Scientist: How does a small protein grip a site where a few exposed hydrophobic side chains lie among charged residues and polar loops? That is the problem posed by our target, a GrxC-family glutaredoxin, and the starting design is a 77-residue minibinder.

Target sequence: MKAVIWTKDNCVFCKQAKSLLESEQIDYEERHIGNGYTREQLLEAVPNARTVPQIFVDEVLVGGFTELKQYLKEKHVN

Starting binder sequence: SNVENMSDNEALEVVQRIIHMGLDQGKSDDEIVMRVVRVVMRYKGGRRRLLRKIRDYYKDFAPDVIELVRRILRLLQ

Colleague: All the structures and binding outcomes here come from computation, not measurement. At the start, the binder's helix 1 lays Glu13, Gln16, Arg17 and His20 across the target's Val12, Phe13 and Thr51. Binder Tyr57, in helix 3, rests against target Lys8, Asn10 and Cys11. The following binder loop and the start of helix 4 meet target Lys8, Arg39, Arg50 and Thr51.

Scientist: Classify the mutant combining Glu13Asp, Tyr57Trp, Phe61Tyr and Asp64Glu: is it predicted to be affinity-enhancing, affinity-reducing or neutral?

Colleague: Affinity-reducing, by prediction. Originally, binder Glu13 and Asp64 form salt bridges with target Lys15 and Arg50, while the rings at 57 and 61 both touch target Lys8. The mutant has no reliable modelled pose. Altered reach or bulkier rings may spoil the fit, but no single substitution can be blamed. The starting design remains the running best.

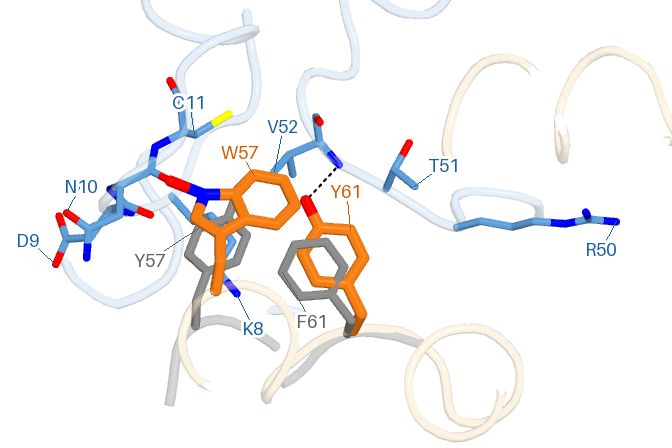
Tyr57Trp and Phe61Tyr are shown with old side chains in gray, new ones in orange, and target residues including Lys8, Asn10, Cys11 and Thr51 in blue. Only one of the repeated predictions is pictured each time, with dashes for its possible hydrogen bonds; some don't hold up in repeat predictions, and the text doesn't count them.

Scientist: Following Tyr57Phe, how does the binder compare with the running best?

Colleague: It is predicted to bind comparably, so the substitution is not kept. Phenylalanine preserves the backbone hydrogen bond to target Lys8 and the packing against Lys8, Asn10 and Cys11, while binder Asp60 gains contact with target Arg39. The tyrosine hydroxyl seems to add little here.

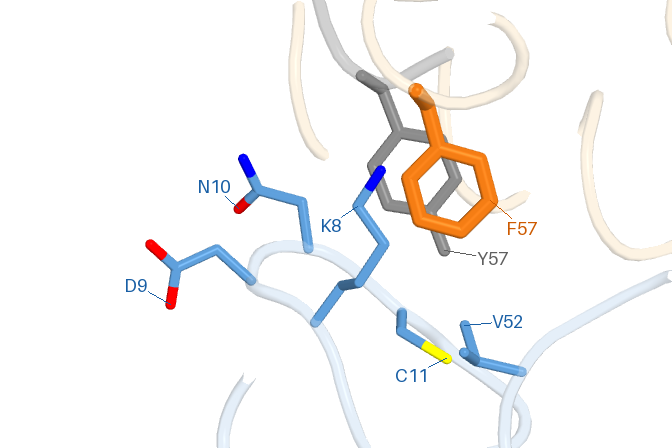
Tyr57Phe is shown beside target Lys8, Asn10, Cys11 and Val52.

Scientist: Is the interaction likely to be reinforced by Phe61Met?

Colleague: Yes, the prediction is that it is reinforced, and this mutant becomes the running best. Like the ring it replaces in the loop, methionine lies against target Lys8 and Thr51 and makes a backbone hydrogen bond to Arg39. Next door, binder Ala62 gains a backbone-to-backbone hydrogen bond with target Arg50. A flexible hydrophobic side chain may let the loop settle more closely.

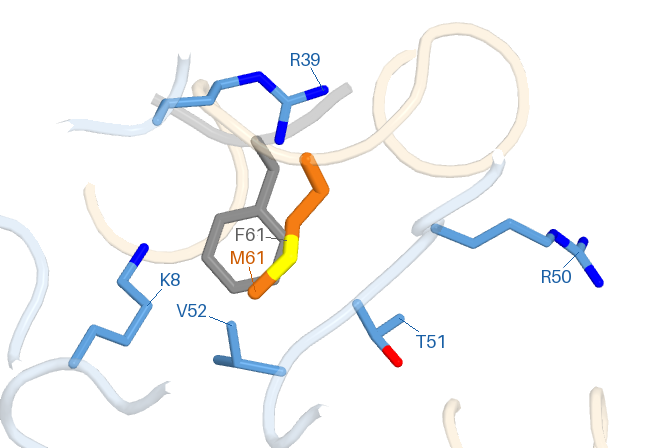
Phe61Met is shown among target Lys8, Arg39, Arg50, Thr51 and Val52.

Scientist: Does predicted binding get worse or better with Leu23Val?

Colleague: Far worse, most likely, so leucine stays. Binder Leu23, in helix 1, only grazes target Arg50, yet the mutant cannot be placed on the target with confidence. That slight contact does not explain the loss, though valine's lower preference for helices might contribute.

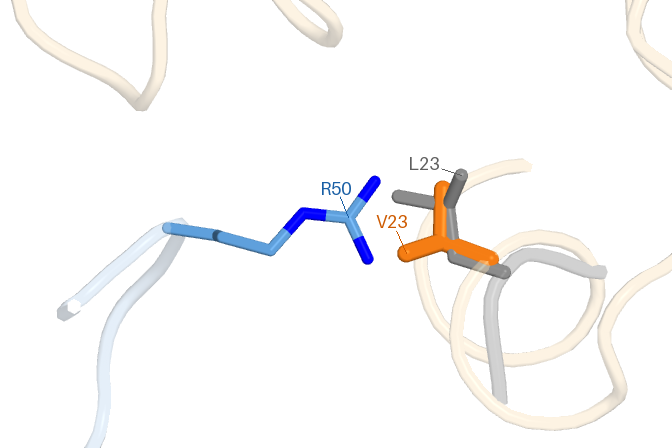
Leu23Val is shown near target Arg50, with the mutant laid onto the earlier design's pose.

Scientist: Relative to the running best, which now carries Met61, is the Tyr57Phe mutant a tighter or a looser binder?

Colleague: Tighter, as modelled, and Phe57 is carried forward. Its contacts with target Lys8, Asn10 and Cys11 match tyrosine's, but binder Met61 now also reaches target Val52. The same substitution makes no clear difference alongside Phe61, which suggests that these positions influence each other's fit.

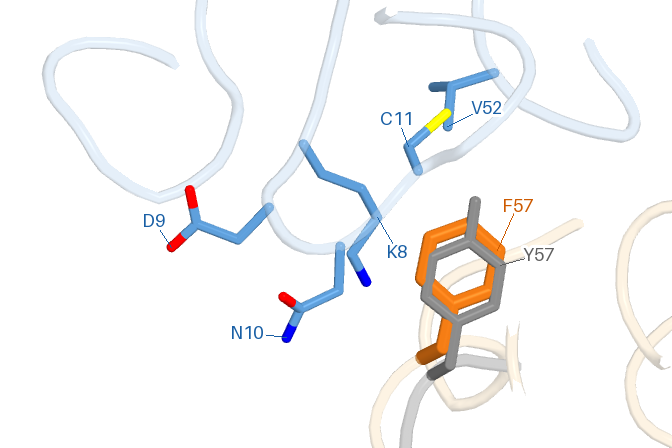
Tyr57Phe is shown with target Lys8, Asp9, Asn10, Cys11 and Val52.

Scientist: How would you classify the effect of Ala62Ile on affinity?

Colleague: Strongly affinity-reducing in the prediction, so alanine is retained. In the binder's loop, Ala62 nestles against target Arg50, with their backbones hydrogen-bonded. Isoleucine yields no dependable pose. Backbones must come close to pair, and a bulky branched side chain probably obstructs that approach.

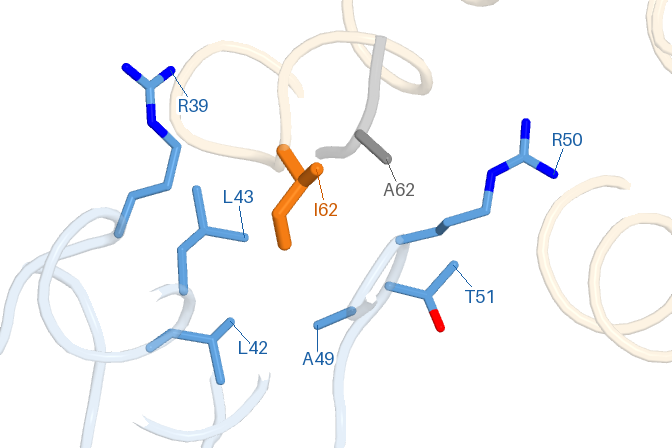
Ala62Ile is shown near target Arg39, Ala49, Arg50 and Thr51.

Scientist: After Asp60Asn, how does binding compare with that of the running best?

Colleague: The mutant is expected to bind worse and is set aside. The binder's loop residue Asp60 forms a salt bridge with target Lys8 and a backbone hydrogen bond to Arg39. Asparagine loses both and simply leans on Arg39. Since it is similar in size but neutral, the missing charge is the likely cause.

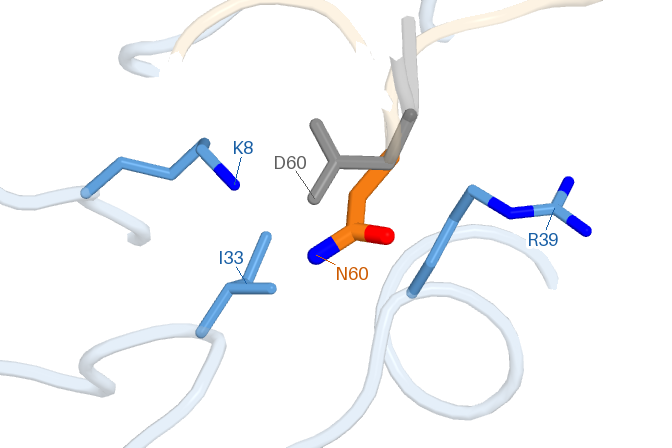
Asp60Asn is shown with target Lys8, Ile33 and Arg39.

Scientist: Is Met61Asn likely to reinforce the interaction?

Colleague: No, it is predicted to undermine it severely, and Met61 stays. Methionine fits against target Lys8, Thr51 and Val52, whereas the mutant has no trustworthy bound arrangement. Asparagine is shorter and polar, so it presumably cannot cover the same nonpolar surfaces.

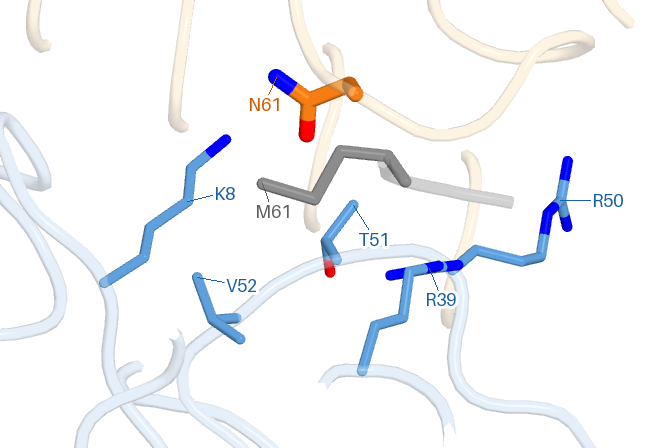
Met61Asn is shown among target Lys8, Arg39, Thr51 and Val52.

Scientist: Can you tell me whether binding gets worse or better with His20Gln?

Colleague: Far better, according to the prediction, and Gln20 joins the running best. From helix 1, glutamine keeps histidine's contacts with target Phe13 and Thr51 and adds a hydrogen bond to Thr51. Elsewhere, binder Asp56 gains a backbone hydrogen bond to target Lys8, binder Phe57 reaches target Val52, and binder Asp24 no longer sits close to the like-charged target Glu67. The flexible amide may find a bonding geometry that the ring cannot, helping the whole binder seat itself.

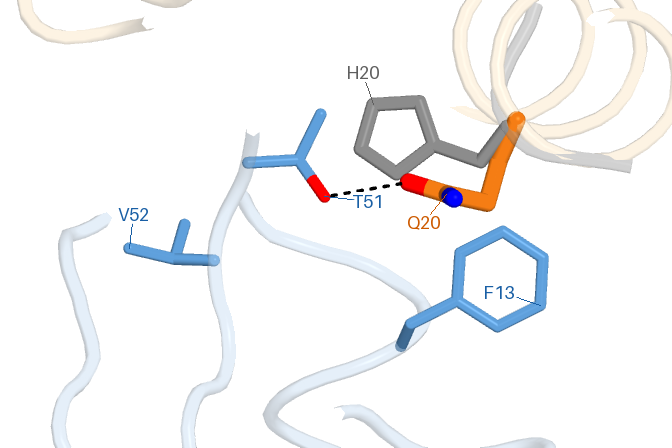
His20Gln is shown beside target Phe13, Thr51 and Val52.

Scientist: Against that running best, is the Phe57Ala mutant tighter or looser?

Colleague: Much looser, as computed, so it is dropped. Alanine keeps the backbone hydrogen bond to target Lys8 but gives up the ring's packing against Lys8, Asn10, Cys11 and Val52. Helix 1 suffers too: binder Glu13 trades its salt bridge with target Lys15 for a hydrogen bond to target Gln16, the binder's own Gln16 loses its bond to the target's Asn10 backbone, and binder Arg17 leaves target Val12. Binder Asp24 is also back near target Glu67. The ring appears to anchor more than its immediate surroundings.

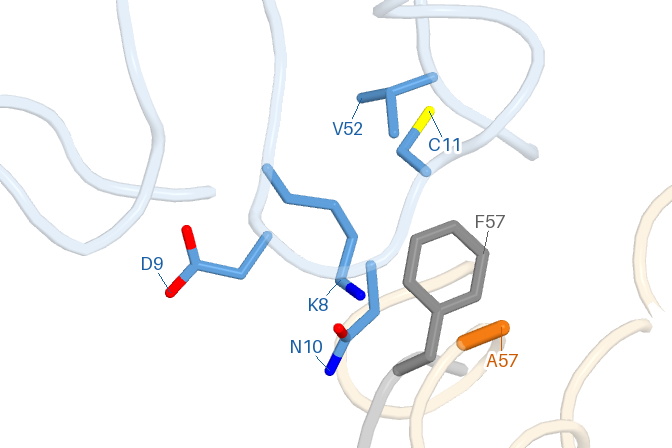
Phe57Ala is shown with target Lys8, Asn10, Cys11 and Val52.

Scientist: Would you class Leu12Ile as enhancing, reducing or neutral for predicted affinity?

Colleague: Reducing, so the running best is unchanged. Binder Leu12, in helix 1, just brushes target Asn10, and isoleucine makes no persistent contact with the target. So small a change in contacts leaves the result largely unexplained.

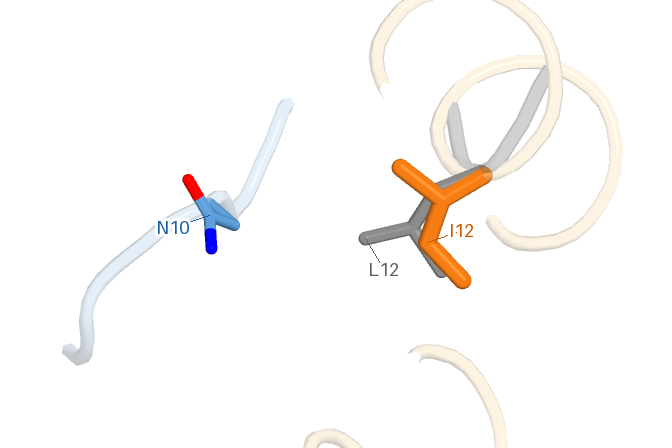
Leu12Ile is shown near target Asn10.

Scientist: Following Glu13Asp, Met61Arg, Ala62Glu and Pro63Asn together, how does the binder compare?

Colleague: It is predicted to bind far worse, and none of them is kept. In the running best, Glu13 pairs with target Lys15, Met61 and Ala62 fit against the target's Arg50 to Val52 stretch, and Pro63, at the start of helix 4, skims target Arg39. No convincing pose emerges for the mutant. New charges in a closely fitted loop could be responsible, but the individual effects cannot be separated.

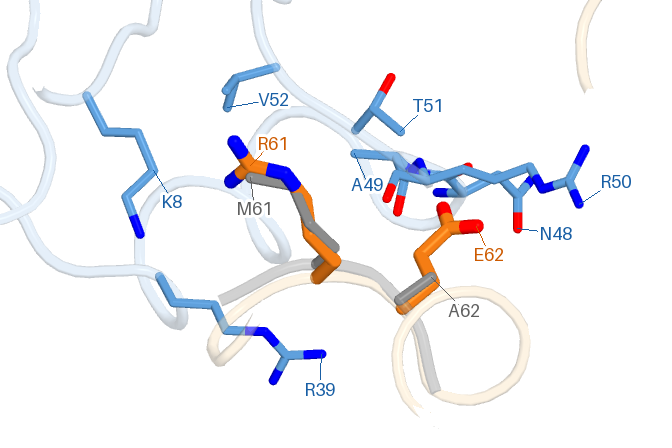
Met61Arg and Ala62Glu are shown near target Lys8, Arg39, Arg50, Thr51 and Val52, with the mutant laid onto the earlier design's pose.

Scientist: Is the interaction likely to be strengthened by Asp60Ile?

Colleague: No, it is expected to be greatly weakened, so Asp60 remains. Isoleucine touches target Lys8 and Arg39 and keeps the backbone hydrogen bond to Arg39, but it cannot form the salt bridge. Binder Asp56 and Phe57 also lose their backbone hydrogen bonds to target Lys8. Together with the asparagine result, this suggests that the carboxylate helps hold that lysine in place.

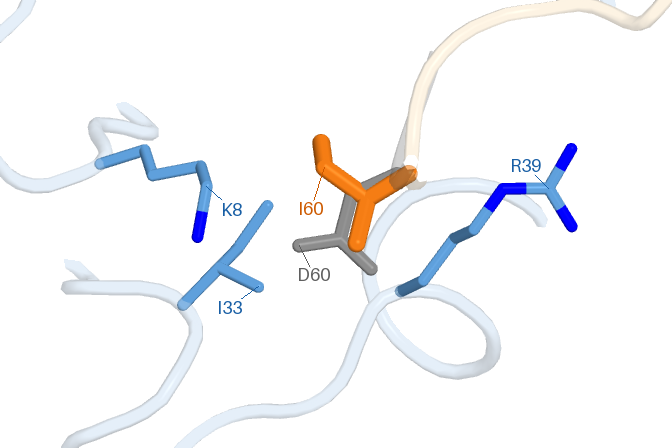
Asp60Ile is shown beside target Lys8, Ile33 and Arg39.

Scientist: Does binding get worse or better with Met61Phe, which restores the starting residue?

Colleague: Much worse, the prediction says, and methionine is retained. Phenylalanine still contacts target Lys8, Thr51 and Val52, but its backbone hydrogen bond to Arg39 is missing, as is the one from binder Asp56 to target Lys8. The rigid ring may fit only at the expense of nearby backbone geometry.

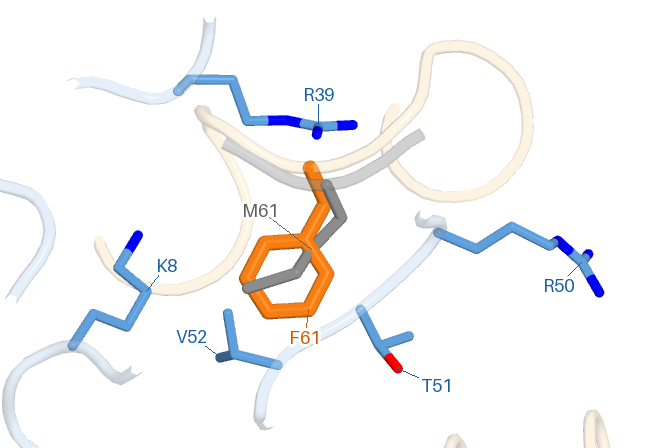
Met61Phe is shown with target Lys8, Arg39, Thr51 and Val52.

Scientist: Relative to the running best, does Phe57Asn give a tighter or a looser binder?

Colleague: A far looser one is predicted, so Phe57 stays. The ring spans target Lys8, Asn10, Cys11 and Val52, and with asparagine the binder's placement becomes uncertain. As with alanine, the likely problem is the loss of a broad hydrophobic surface.

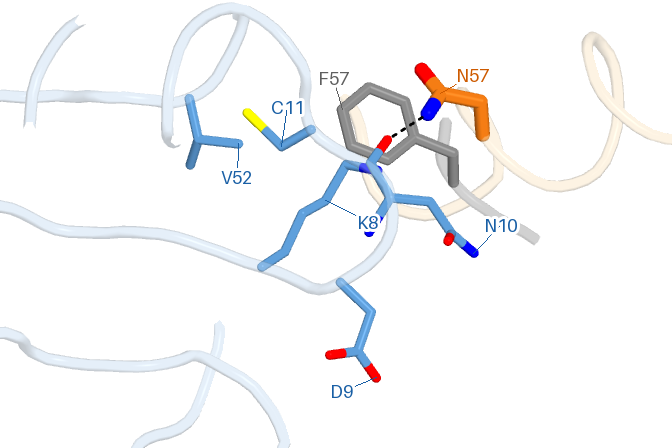
Phe57Asn is shown among target Lys8, Asn10, Cys11 and Val52.

Scientist: Classify the mutant carrying Arg17Tyr, Tyr43Arg, Arg55Glu and Glu67Arg by its effect on affinity.

Colleague: Affinity-enhancing, as modelled, and all four substitutions enter the running best. In helix 1, Arg17 touches target Val12 and Phe13, while Tyr17 touches only Phe13, which binder Met21 now contacts too. Binder positions 43 in a loop, 55 in helix 3 and 67 in helix 4 have no lasting target contact before or after. Tyrosine and methionine plausibly suit an exposed phenyl ring, but no substitution can be credited alone.

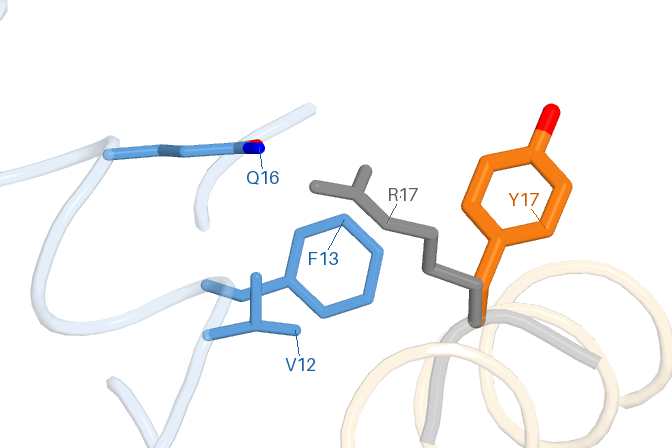
Arg17Tyr is shown beside target Val12, Phe13 and Gln16.

Scientist: Which design is best overall?

Colleague: That last mutant, which is predicted to bind far better than the start and has a confidently modelled interface. It carries Arg17Tyr, His20Gln, Tyr43Arg, Arg55Glu, Tyr57Phe, Phe61Met and Glu67Arg.

Final binder sequence: SNVENMSDNEALEVVQYIIQMGLDQGKSDDEIVMRVVRVVMRRKGGRRRLLRKIEDFYKDMAPDVIRLVRRILRLLQ

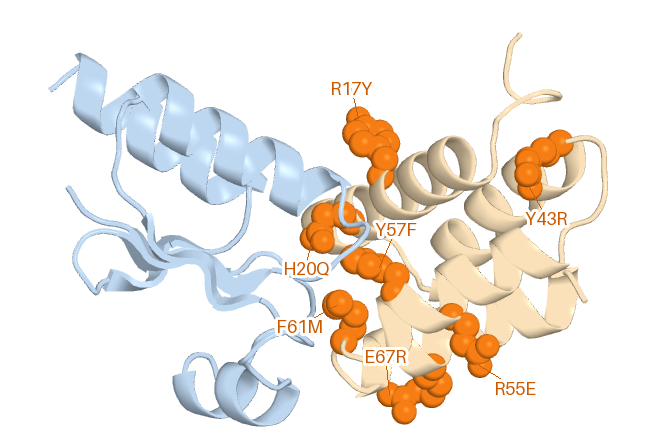
The whole final complex is shown with the target in pale blue, the binder in pale orange, and side chains that differ from the start as orange spheres.

Scientist: What does this target want from a binder?

Colleague: The predictions favor a closely fitted anchor built from helix 3 and the following loop. Binder position 57 does best with a phenyl ring against target Lys8, Asn10, Cys11 and Val52. Position 60 calls for a negative charge facing target Lys8, position 61 for a flexible hydrophobic chain such as methionine, and position 62 for a small residue that allows backbone pairing with target Arg50.

On helix 1, they favor glutamine at 20, hydrogen-bonded to target Thr51. The final model also has binder Tyr17 and Met21 against target Phe13, binder Gln16 bonded to the target's backbone, and salt bridges from binder Glu13 and Asp64 to target Lys15 and Arg50, although none of these is tested in isolation. Binder Asp24 hydrogen-bonds to target Thr66 but again lies near target Glu67, a possible remaining repulsion.

The predictions argue against small or polar replacements for the ring at 57, removing the charge at 60, a ring or a short amide at 61, and branched bulk at 62. They also favor keeping the binder's leucines at 12 and 23, even though these hardly meet the target.